# Changing a minibinder against RcdA, candidate by candidate

The target is RcdA, the regulator of CtrA degradation, from Sphingomonadaceae.

Target sequence: MAEGAKELKLTTRLIDALYTEAMLLADEARAYFDERGAQDRETLAPAMQVAFSCEALKATTRLMQVLAWLLNRRATEVGELTADAPSGTLGEAPESDADLVATLPPVAREMIEATIDLYERARRIDRGIGPQVPPDSPAHGLFHRLERSFRAGEPQQP

Starting binder sequence: MSERFKEFSERFESEDGDLDSYIVPKFSFVREVIEVADEEDPQEALEFLEFGRKKFVKVFDTFE

Every structure and binding outcome here comes from prediction rather than measurement.

## p.Asp20Glu, p.Val24Lys and p.Ser28Arg

With p.Asp20Glu, p.Val24Lys and p.Ser28Arg in the binder's second helix, predicted affinity rises. Ser28 only grazes target Arg30, whereas Arg28 lies against it and forms a salt bridge with target Asp34. Lys24 keeps valine's contacts with target Phe33 and Asp34, while Glu20 trades a salt bridge to target Arg41 for contact with target Ala38.

Positive charge near the acidic Asp34 plausibly helps, though no change is tested alone. This candidate becomes the parent, the best design so far and the basis for further changes.

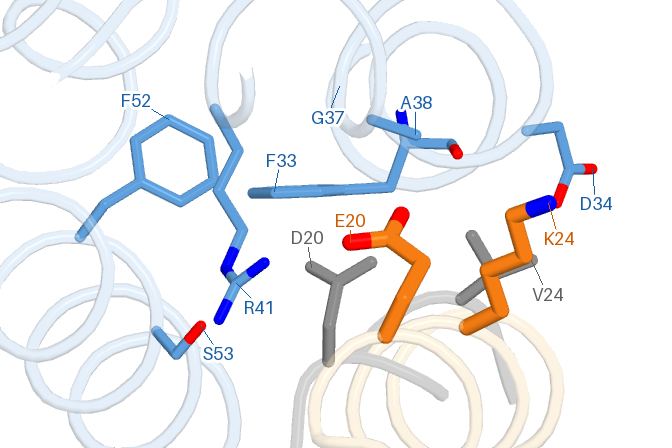
Binder changes p.Asp20Glu and p.Val24Lys near target Phe33, Asp34 and Arg41, with old side chains gray, new ones orange and target residues blue. The close-ups each come from a single predicted structure, whose polar contacts are dashed; the description keeps to bonds found in a majority of the models.

## p.Lys26Val, p.Phe27His, p.Val30Phe and p.Arg31Gln

Combining p.Lys26Val, p.Phe27His, p.Val30Phe and p.Arg31Gln in the second helix makes predicted affinity fall sharply. In the parent, Phe27 nestles among target Ala29, Arg30, Phe33, Thr60 and Leu63. Binder Lys26 and Val30 both meet target Met64, and Arg31 pairs with target Asp27.

The candidate cannot be placed reliably on the target. A more polar ring at 27 or crowding at 30 could be responsible, but the effects cannot be separated. The parent stays.

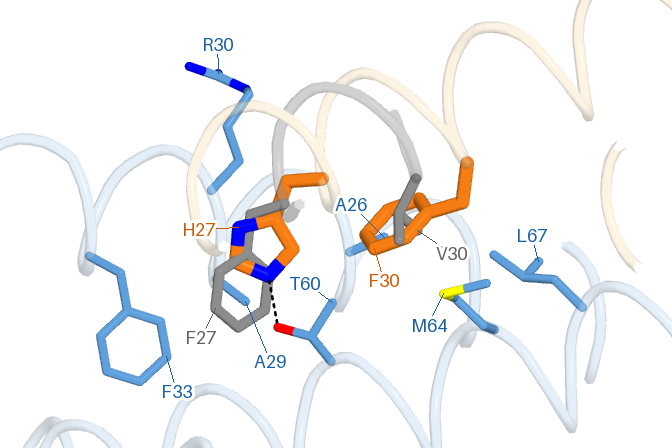
Binder changes p.Phe27His and p.Val30Phe among target Arg30, Phe33, Thr60 and Met64.

## p.Leu46Ile

In the third helix, p.Leu46Ile is predicted to be damaging. The parent's Leu46 rests against target Ala68, Leu71 and Asn72. Isoleucine is similarly hydrophobic but branches closer to the backbone, which might alter the fit. Without a dependable model of the new complex, the cause remains open. The change is dropped.

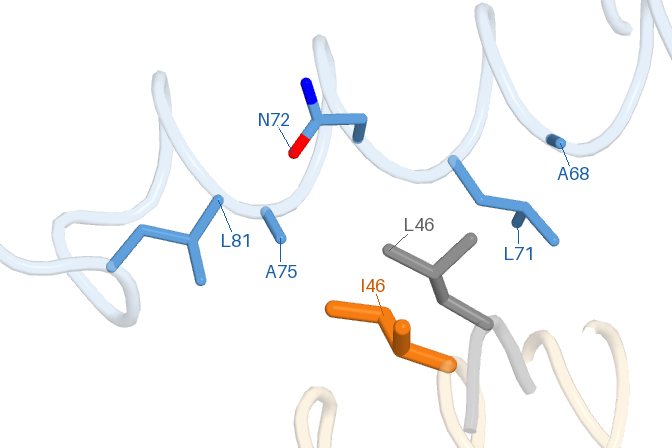
The p.Leu46Ile candidate laid onto the parent's pose, beside target Ala68, Leu71 and Asn72.

## p.Lys26Ser

Predicted affinity is higher with p.Lys26Ser in the second helix. Lysine stretches across target Leu57, Thr60 and Met64, while serine touches only Thr60. Elsewhere, binder Leu19 gains contact with target Cys54, Phe27 with target Ala56, and Ala37 with target Leu71, although some other contacts disappear.

Removing a long, charged side chain from this largely nonpolar patch may let its neighbors settle more closely. The candidate becomes the parent.

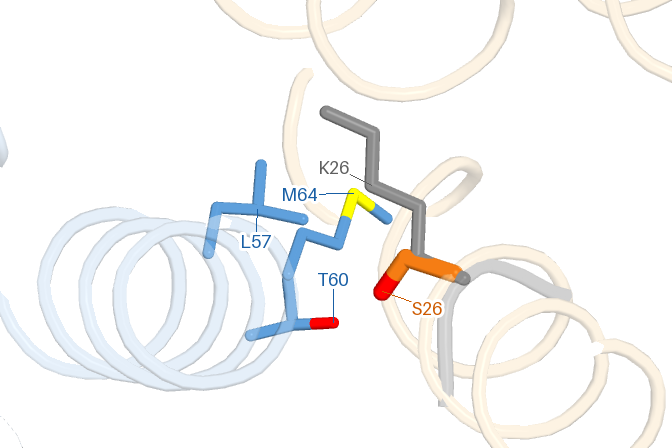
Binder change p.Lys26Ser opposite target Leu57, Thr60 and Met64.

## p.Leu46Ile with Ser26 in place

When p.Leu46Ile is applied to the new parent, predicted affinity rises. Ile46 keeps target Leu71 and Asn72 as neighbors but gives up target Ala68, Leu81 and Pro86. Binder Phe60 gains contact with target Pro94, and binder Arg53 loses a hydrogen bond to target Gln65.

These contacts do not readily explain the gain. The parents in the two tests differ only at binder position 26, so a change's computed effect can reverse with a residue on another helix. Ile46 is carried forward.

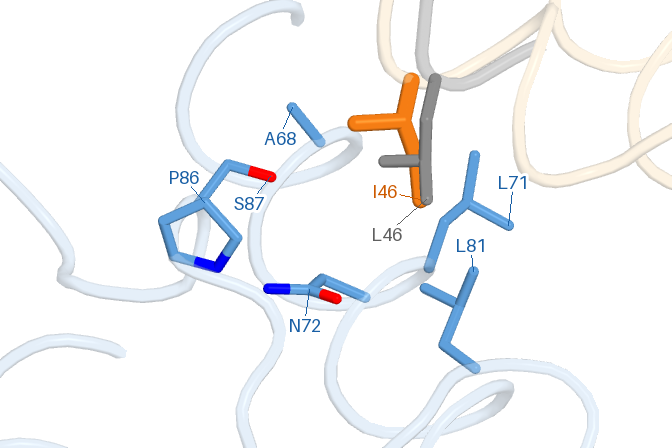
Binder change p.Leu46Ile with target Ala68, Leu71, Asn72, Leu81 and Pro86.

## p.Leu19Pro, p.Ile23Val, p.Phe60Ile and p.Glu64Gln

The set p.Leu19Pro, p.Ile23Val, p.Phe60Ile and p.Glu64Gln is predicted to be advantageous. Early in the second helix, Pro19 meets target Ser53 and Cys54, where leucine meets Cys54 and Leu57. Val23 preserves isoleucine's contacts with target Phe33, Ser53, Ala56 and Leu57. In the third helix, Ile60 stays against target Leu57, Lys58 and Pro94 but leaves Thr61. The terminal Gln64 just brushes target Lys58.

Binder Glu20 also gains a hydrogen bond to target Ser53. Smaller side chains may allow a closer approach here, but the credit belongs to the whole set, which passes into the parent.

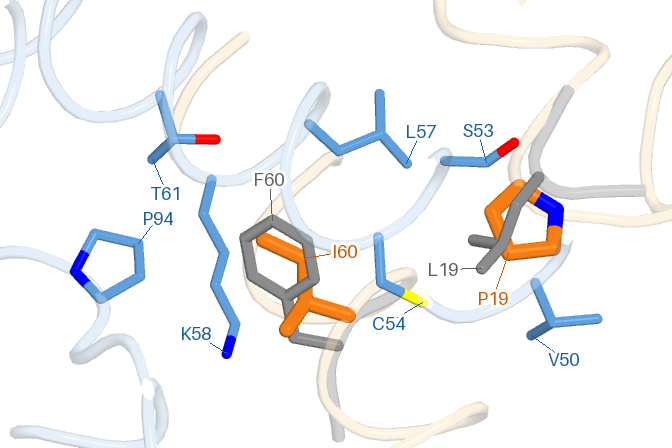
Binder changes p.Phe60Ile and p.Leu19Pro near target Ser53, Cys54, Leu57 and Lys58, with the old binder laid onto the new pose.

## p.Tyr22Phe

The second-helix change p.Tyr22Phe is predicted to be tolerated, with no clear gain. Either ring leans on target Leu57, suggesting that the tyrosine hydroxyl contributes little. Binder Ile60 loses touch with target Pro94 at no evident cost. The parent keeps Tyr22.

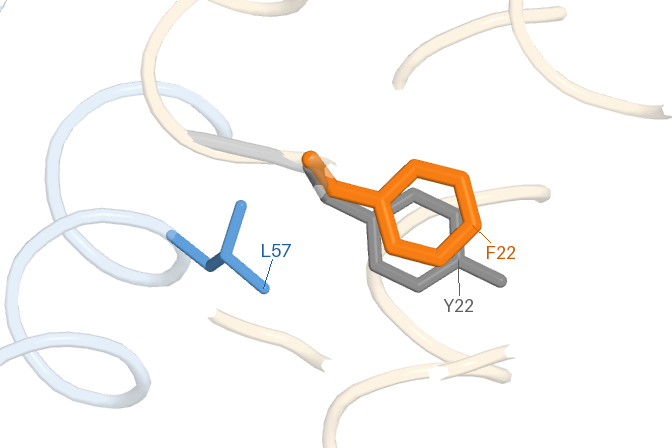
Binder change p.Tyr22Phe beside target Leu57.

## p.Val57Leu

With p.Val57Leu in the third helix, predicted affinity is about the same. Valine scarcely reaches target Thr61, while the longer leucine rests on both Thr61 and target Pro94. Added contact does not necessarily improve a design, and Val57 remains.

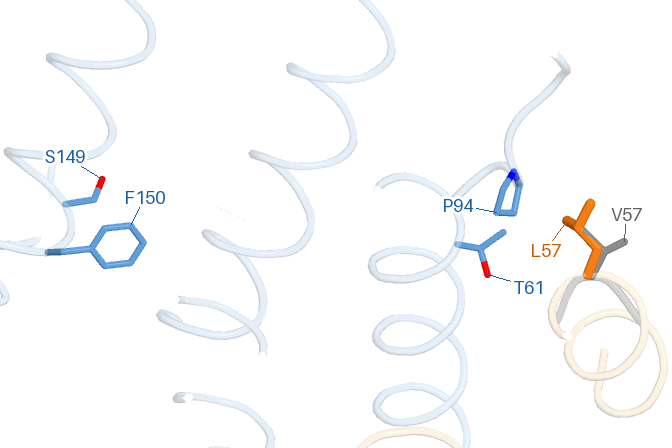
Binder change p.Val57Leu near target Thr61 and Pro94.

## p.Glu20Lys, p.Asp38Arg, p.Ala45Gln and p.Leu49Lys

Together, p.Glu20Lys, p.Asp38Arg, p.Ala45Gln and p.Leu49Lys are predicted to be severely damaging. The parent's Glu20 forms a salt bridge with target Arg41 and a hydrogen bond with target Ser53, and its Asp38 hydrogen-bonds to target Tyr19. In the third helix, Ala45 skims target Leu71, and Leu49 covers target Met64, Leu67 and Ala68.

No trustworthy bound arrangement emerges for the candidate. Lys20 would face a like charge, and Lys49 would bring charge into a hydrophobic patch. Both are plausible liabilities, though neither is isolated. The set is discarded.

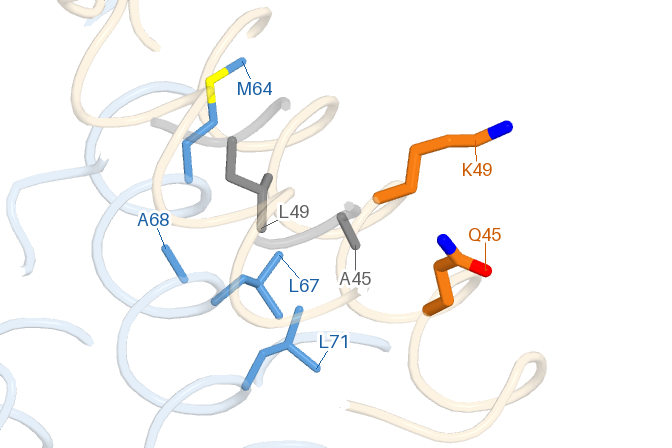
Binder changes p.Leu49Lys and p.Ala45Gln laid onto the parent's pose, by target Met64, Leu67, Ala68 and Leu71.

## p.Lys54Glu

Predicted affinity holds steady with p.Lys54Glu. Neither side chain at this third-helix position makes a persistent contact with the target, which probably explains why reversing the charge matters so little. The parent retains Lys54.

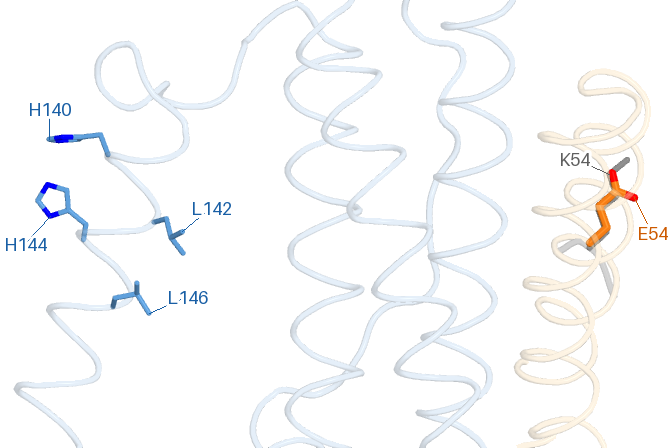
Binder change p.Lys54Glu with target His140, Leu142, His144 and Leu146.

## p.Val23Ala, p.Arg31Leu, p.Ala37Leu and p.Gly52Ser

For the candidate carrying p.Val23Ala, p.Arg31Leu, p.Ala37Leu and p.Gly52Ser, predicted affinity is lower. Ala23 still meets target Ala56 and Leu57 but no longer reaches Phe33 or Ser53. Leu31 lies along target Ala26, Asp27 and Arg30 without arginine's salt bridge to Asp27. Leu37 loses alanine's contact with target Leu71, while Ser52 sits more fully against target Met64 than glycine does.

The hydrogen bond from binder Asp38 to target Tyr19 also disappears. Thinner packing at 23 and the lost polar interactions could each contribute. None of these changes is kept.

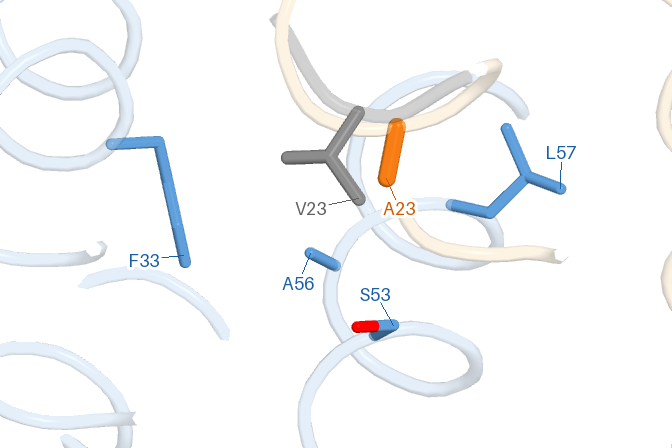
Binder change p.Val23Ala among target Phe33, Ser53, Ala56 and Leu57.

## p.Pro19Tyr, p.Val23Asn, p.Lys54Leu and p.Ile60Leu

With p.Pro19Tyr, p.Val23Asn, p.Lys54Leu and p.Ile60Leu, predicted affinity falls steeply. Tyr19 loses proline's contact with target Cys54 and hardly reaches target Ser53. Asn23 hydrogen-bonds to Ser53 but abandons target Phe33, Ala56 and Leu57. Binder position 54 still has no lasting partner, and Leu60 keeps isoleucine's neighbors.

The binder shifts, and its Glu20 loses the hydrogen bond to target Ser53. New hydrogen bonds at 23 may be poor compensation for hydrophobic packing, although the accompanying changes could share the blame. The parent stands.

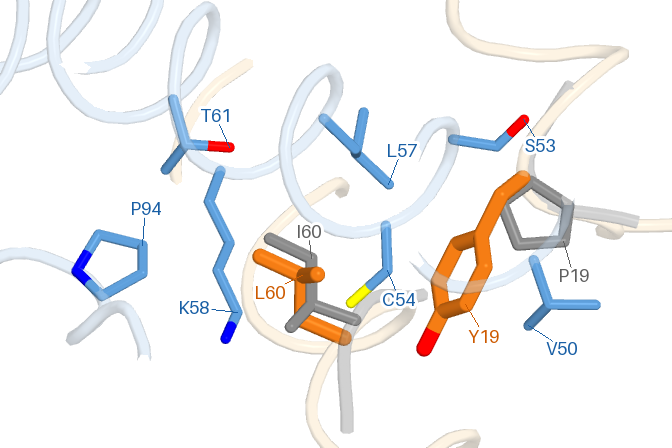
Binder changes p.Ile60Leu and p.Pro19Tyr near target Ser53, Cys54, Leu57 and Lys58.

## p.Ala37Leu

On its own, p.Ala37Leu is predicted to be tolerated. This second-helix position again loses contact with target Leu71, so that contact appears dispensable. The earlier decline with Leu37 therefore probably involves the changes that accompany it. With nothing gained, Ala37 stays.

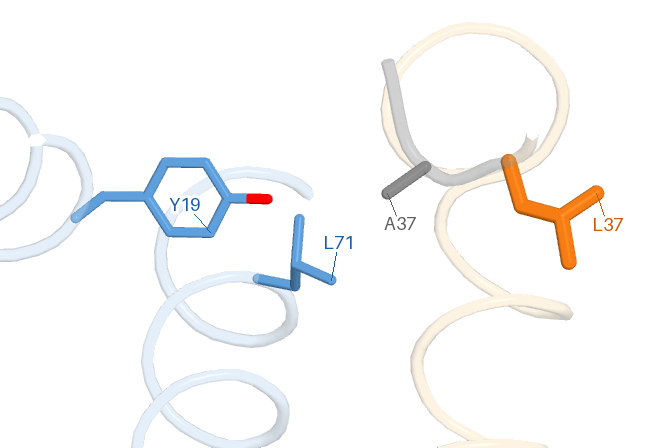
Binder change p.Ala37Leu with target Tyr19 and Leu71.

## p.Val23Tyr

After p.Val23Tyr, predicted affinity is essentially unchanged. Tyrosine retains all of valine's partners and extends to target Arg41 and Phe52. The site evidently has room for a ring, without rewarding the extra bulk.

Isoleucine, valine and tyrosine all reach target Phe33, whereas alanine and asparagine do not. Covering that nonpolar surface may matter more than exact size. Val23 remains in the parent.

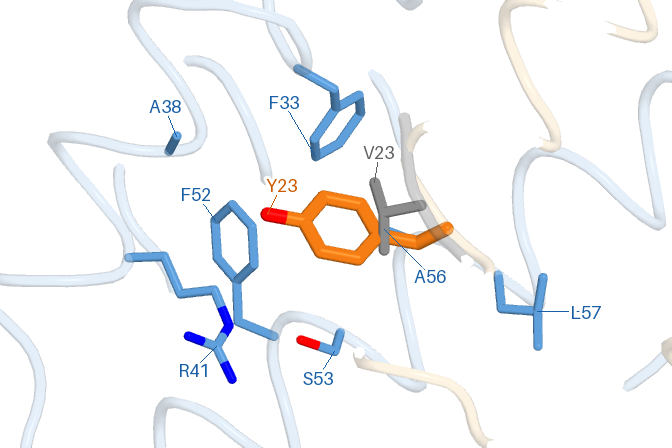
Binder change p.Val23Tyr among target Phe33, Arg41, Phe52 and Leu57.

## p.Phe56Val

Predicted affinity rises with p.Phe56Val in the third helix. Phenylalanine lies against target Thr60 and Met64, while valine meets target Leu57 instead. Binder Arg53 now settles against target Thr61 and Met64, and binder Ile60 parts from target Pro94.

As at binder position 26, trimming a large side chain facing target Thr60 and Met64 may let the helices fit together better. This candidate becomes the parent.

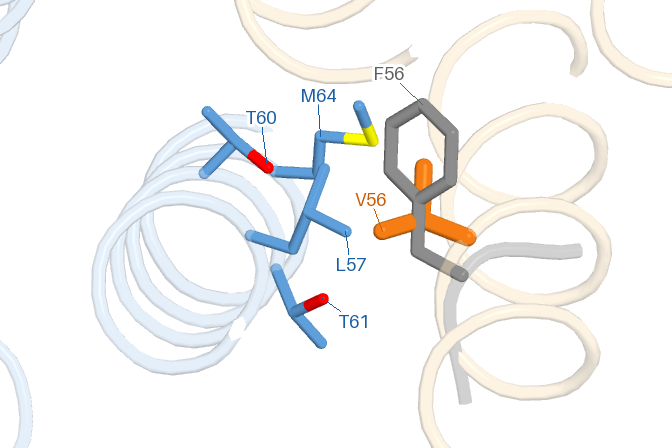
Binder change p.Phe56Val opposite target Leu57, Thr60, Thr61 and Met64.

## p.Arg31Gln

The change p.Arg31Gln leaves predicted affinity about level. In this parent, Arg31 lies against target Arg30, bringing positive charges close together. Neutral glutamine touches both Arg30 and target Asp27. It may relieve repulsion from the former while giving up attraction to the latter, with little net effect. The change is not adopted.

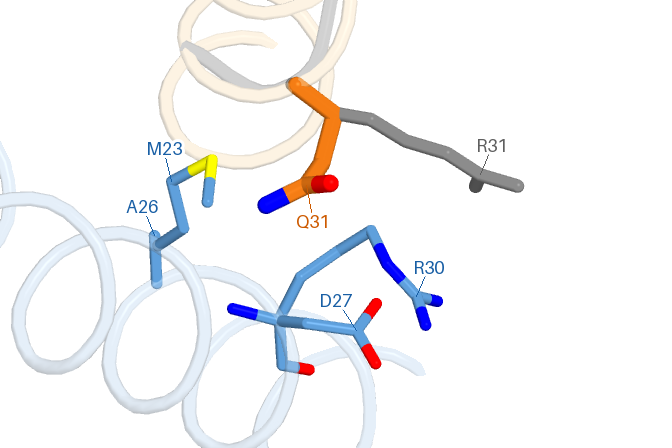
Binder change p.Arg31Gln beside target Asp27 and Arg30.

## p.Ile46Ala

With p.Ile46Ala, predicted affinity is lower. Isoleucine contacts target Leu71 and Asn72, while alanine contacts target Ala68 and Leu71. A lone methyl group probably covers this surface less effectively. Size cannot be the whole explanation, since the equally large leucine and isoleucine also fare differently here. Ile46 is retained.

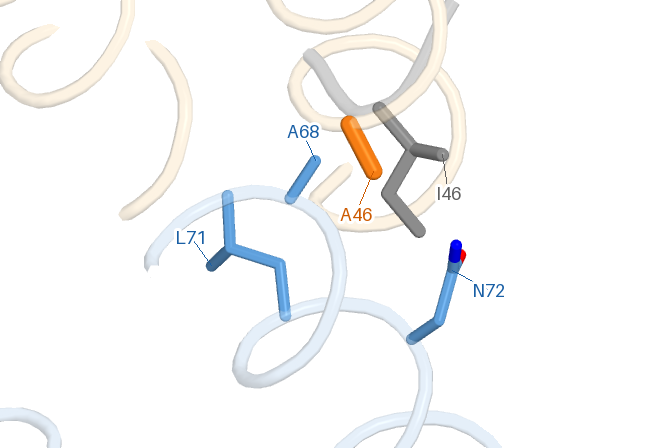
Binder change p.Ile46Ala near target Ala68, Leu71 and Asn72.

## The resulting design and what RcdA asks of a binder

The best design overall is the candidate that introduces p.Phe56Val. It also carries p.Leu19Pro, p.Asp20Glu, p.Ile23Val, p.Val24Lys, p.Lys26Ser, p.Ser28Arg, p.Leu46Ile, p.Phe60Ile and p.Glu64Gln. Its predicted affinity is far higher than the starting binder's, and its interface is modelled with confidence.

Final binder sequence: MSERFKEFSERFESEDGDPESYVKPSFRFVREVIEVADEEDPQEAIEFLEFGRKKVVKVIDTFQ

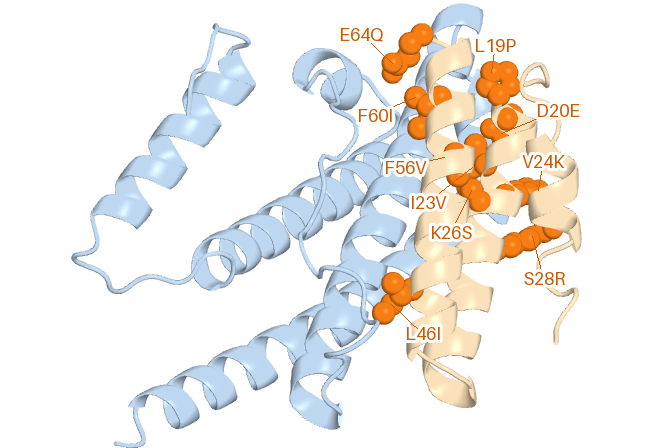
The whole final complex, with the target pale blue, the binder pale orange and side chains that differ from the start as orange spheres.

The predictions favor a largely hydrophobic face built from the binder's second and third helices. On the second, Phe27 and a side chain with enough nonpolar surface at 23, such as valine, meet target Phe33 and Ala56. Binder Phe29, Val30 and Ile34 continue that face toward target Met64 and Leu67. On the third, Leu49 joins the same patch, Ile46 covers target Leu71, and Val56 and Ile60 meet target Leu57.

The clearest predicted preferences come from single changes: small serine at 26, compact valine at 56 and, once Ser26 is present, isoleucine at 46. Around this core, the favored model places binder Glu20 by target Arg41 and Ser53, binder Lys24 by target Asp34, and binder Asp38 by target Tyr19, though their separate contributions are untested.

The predictions argue against restoring lysine at 26 or phenylalanine at 56, and against shrinking 46 to alanine. More tentatively, because the evidence comes from combined changes, they discourage tiny or small polar residues at 23, histidine at 27 and positive charge at 20 or 49. The single changes tried at binder positions 22, 31, 37, 54 and 57 make little computed difference, suggesting some freedom there.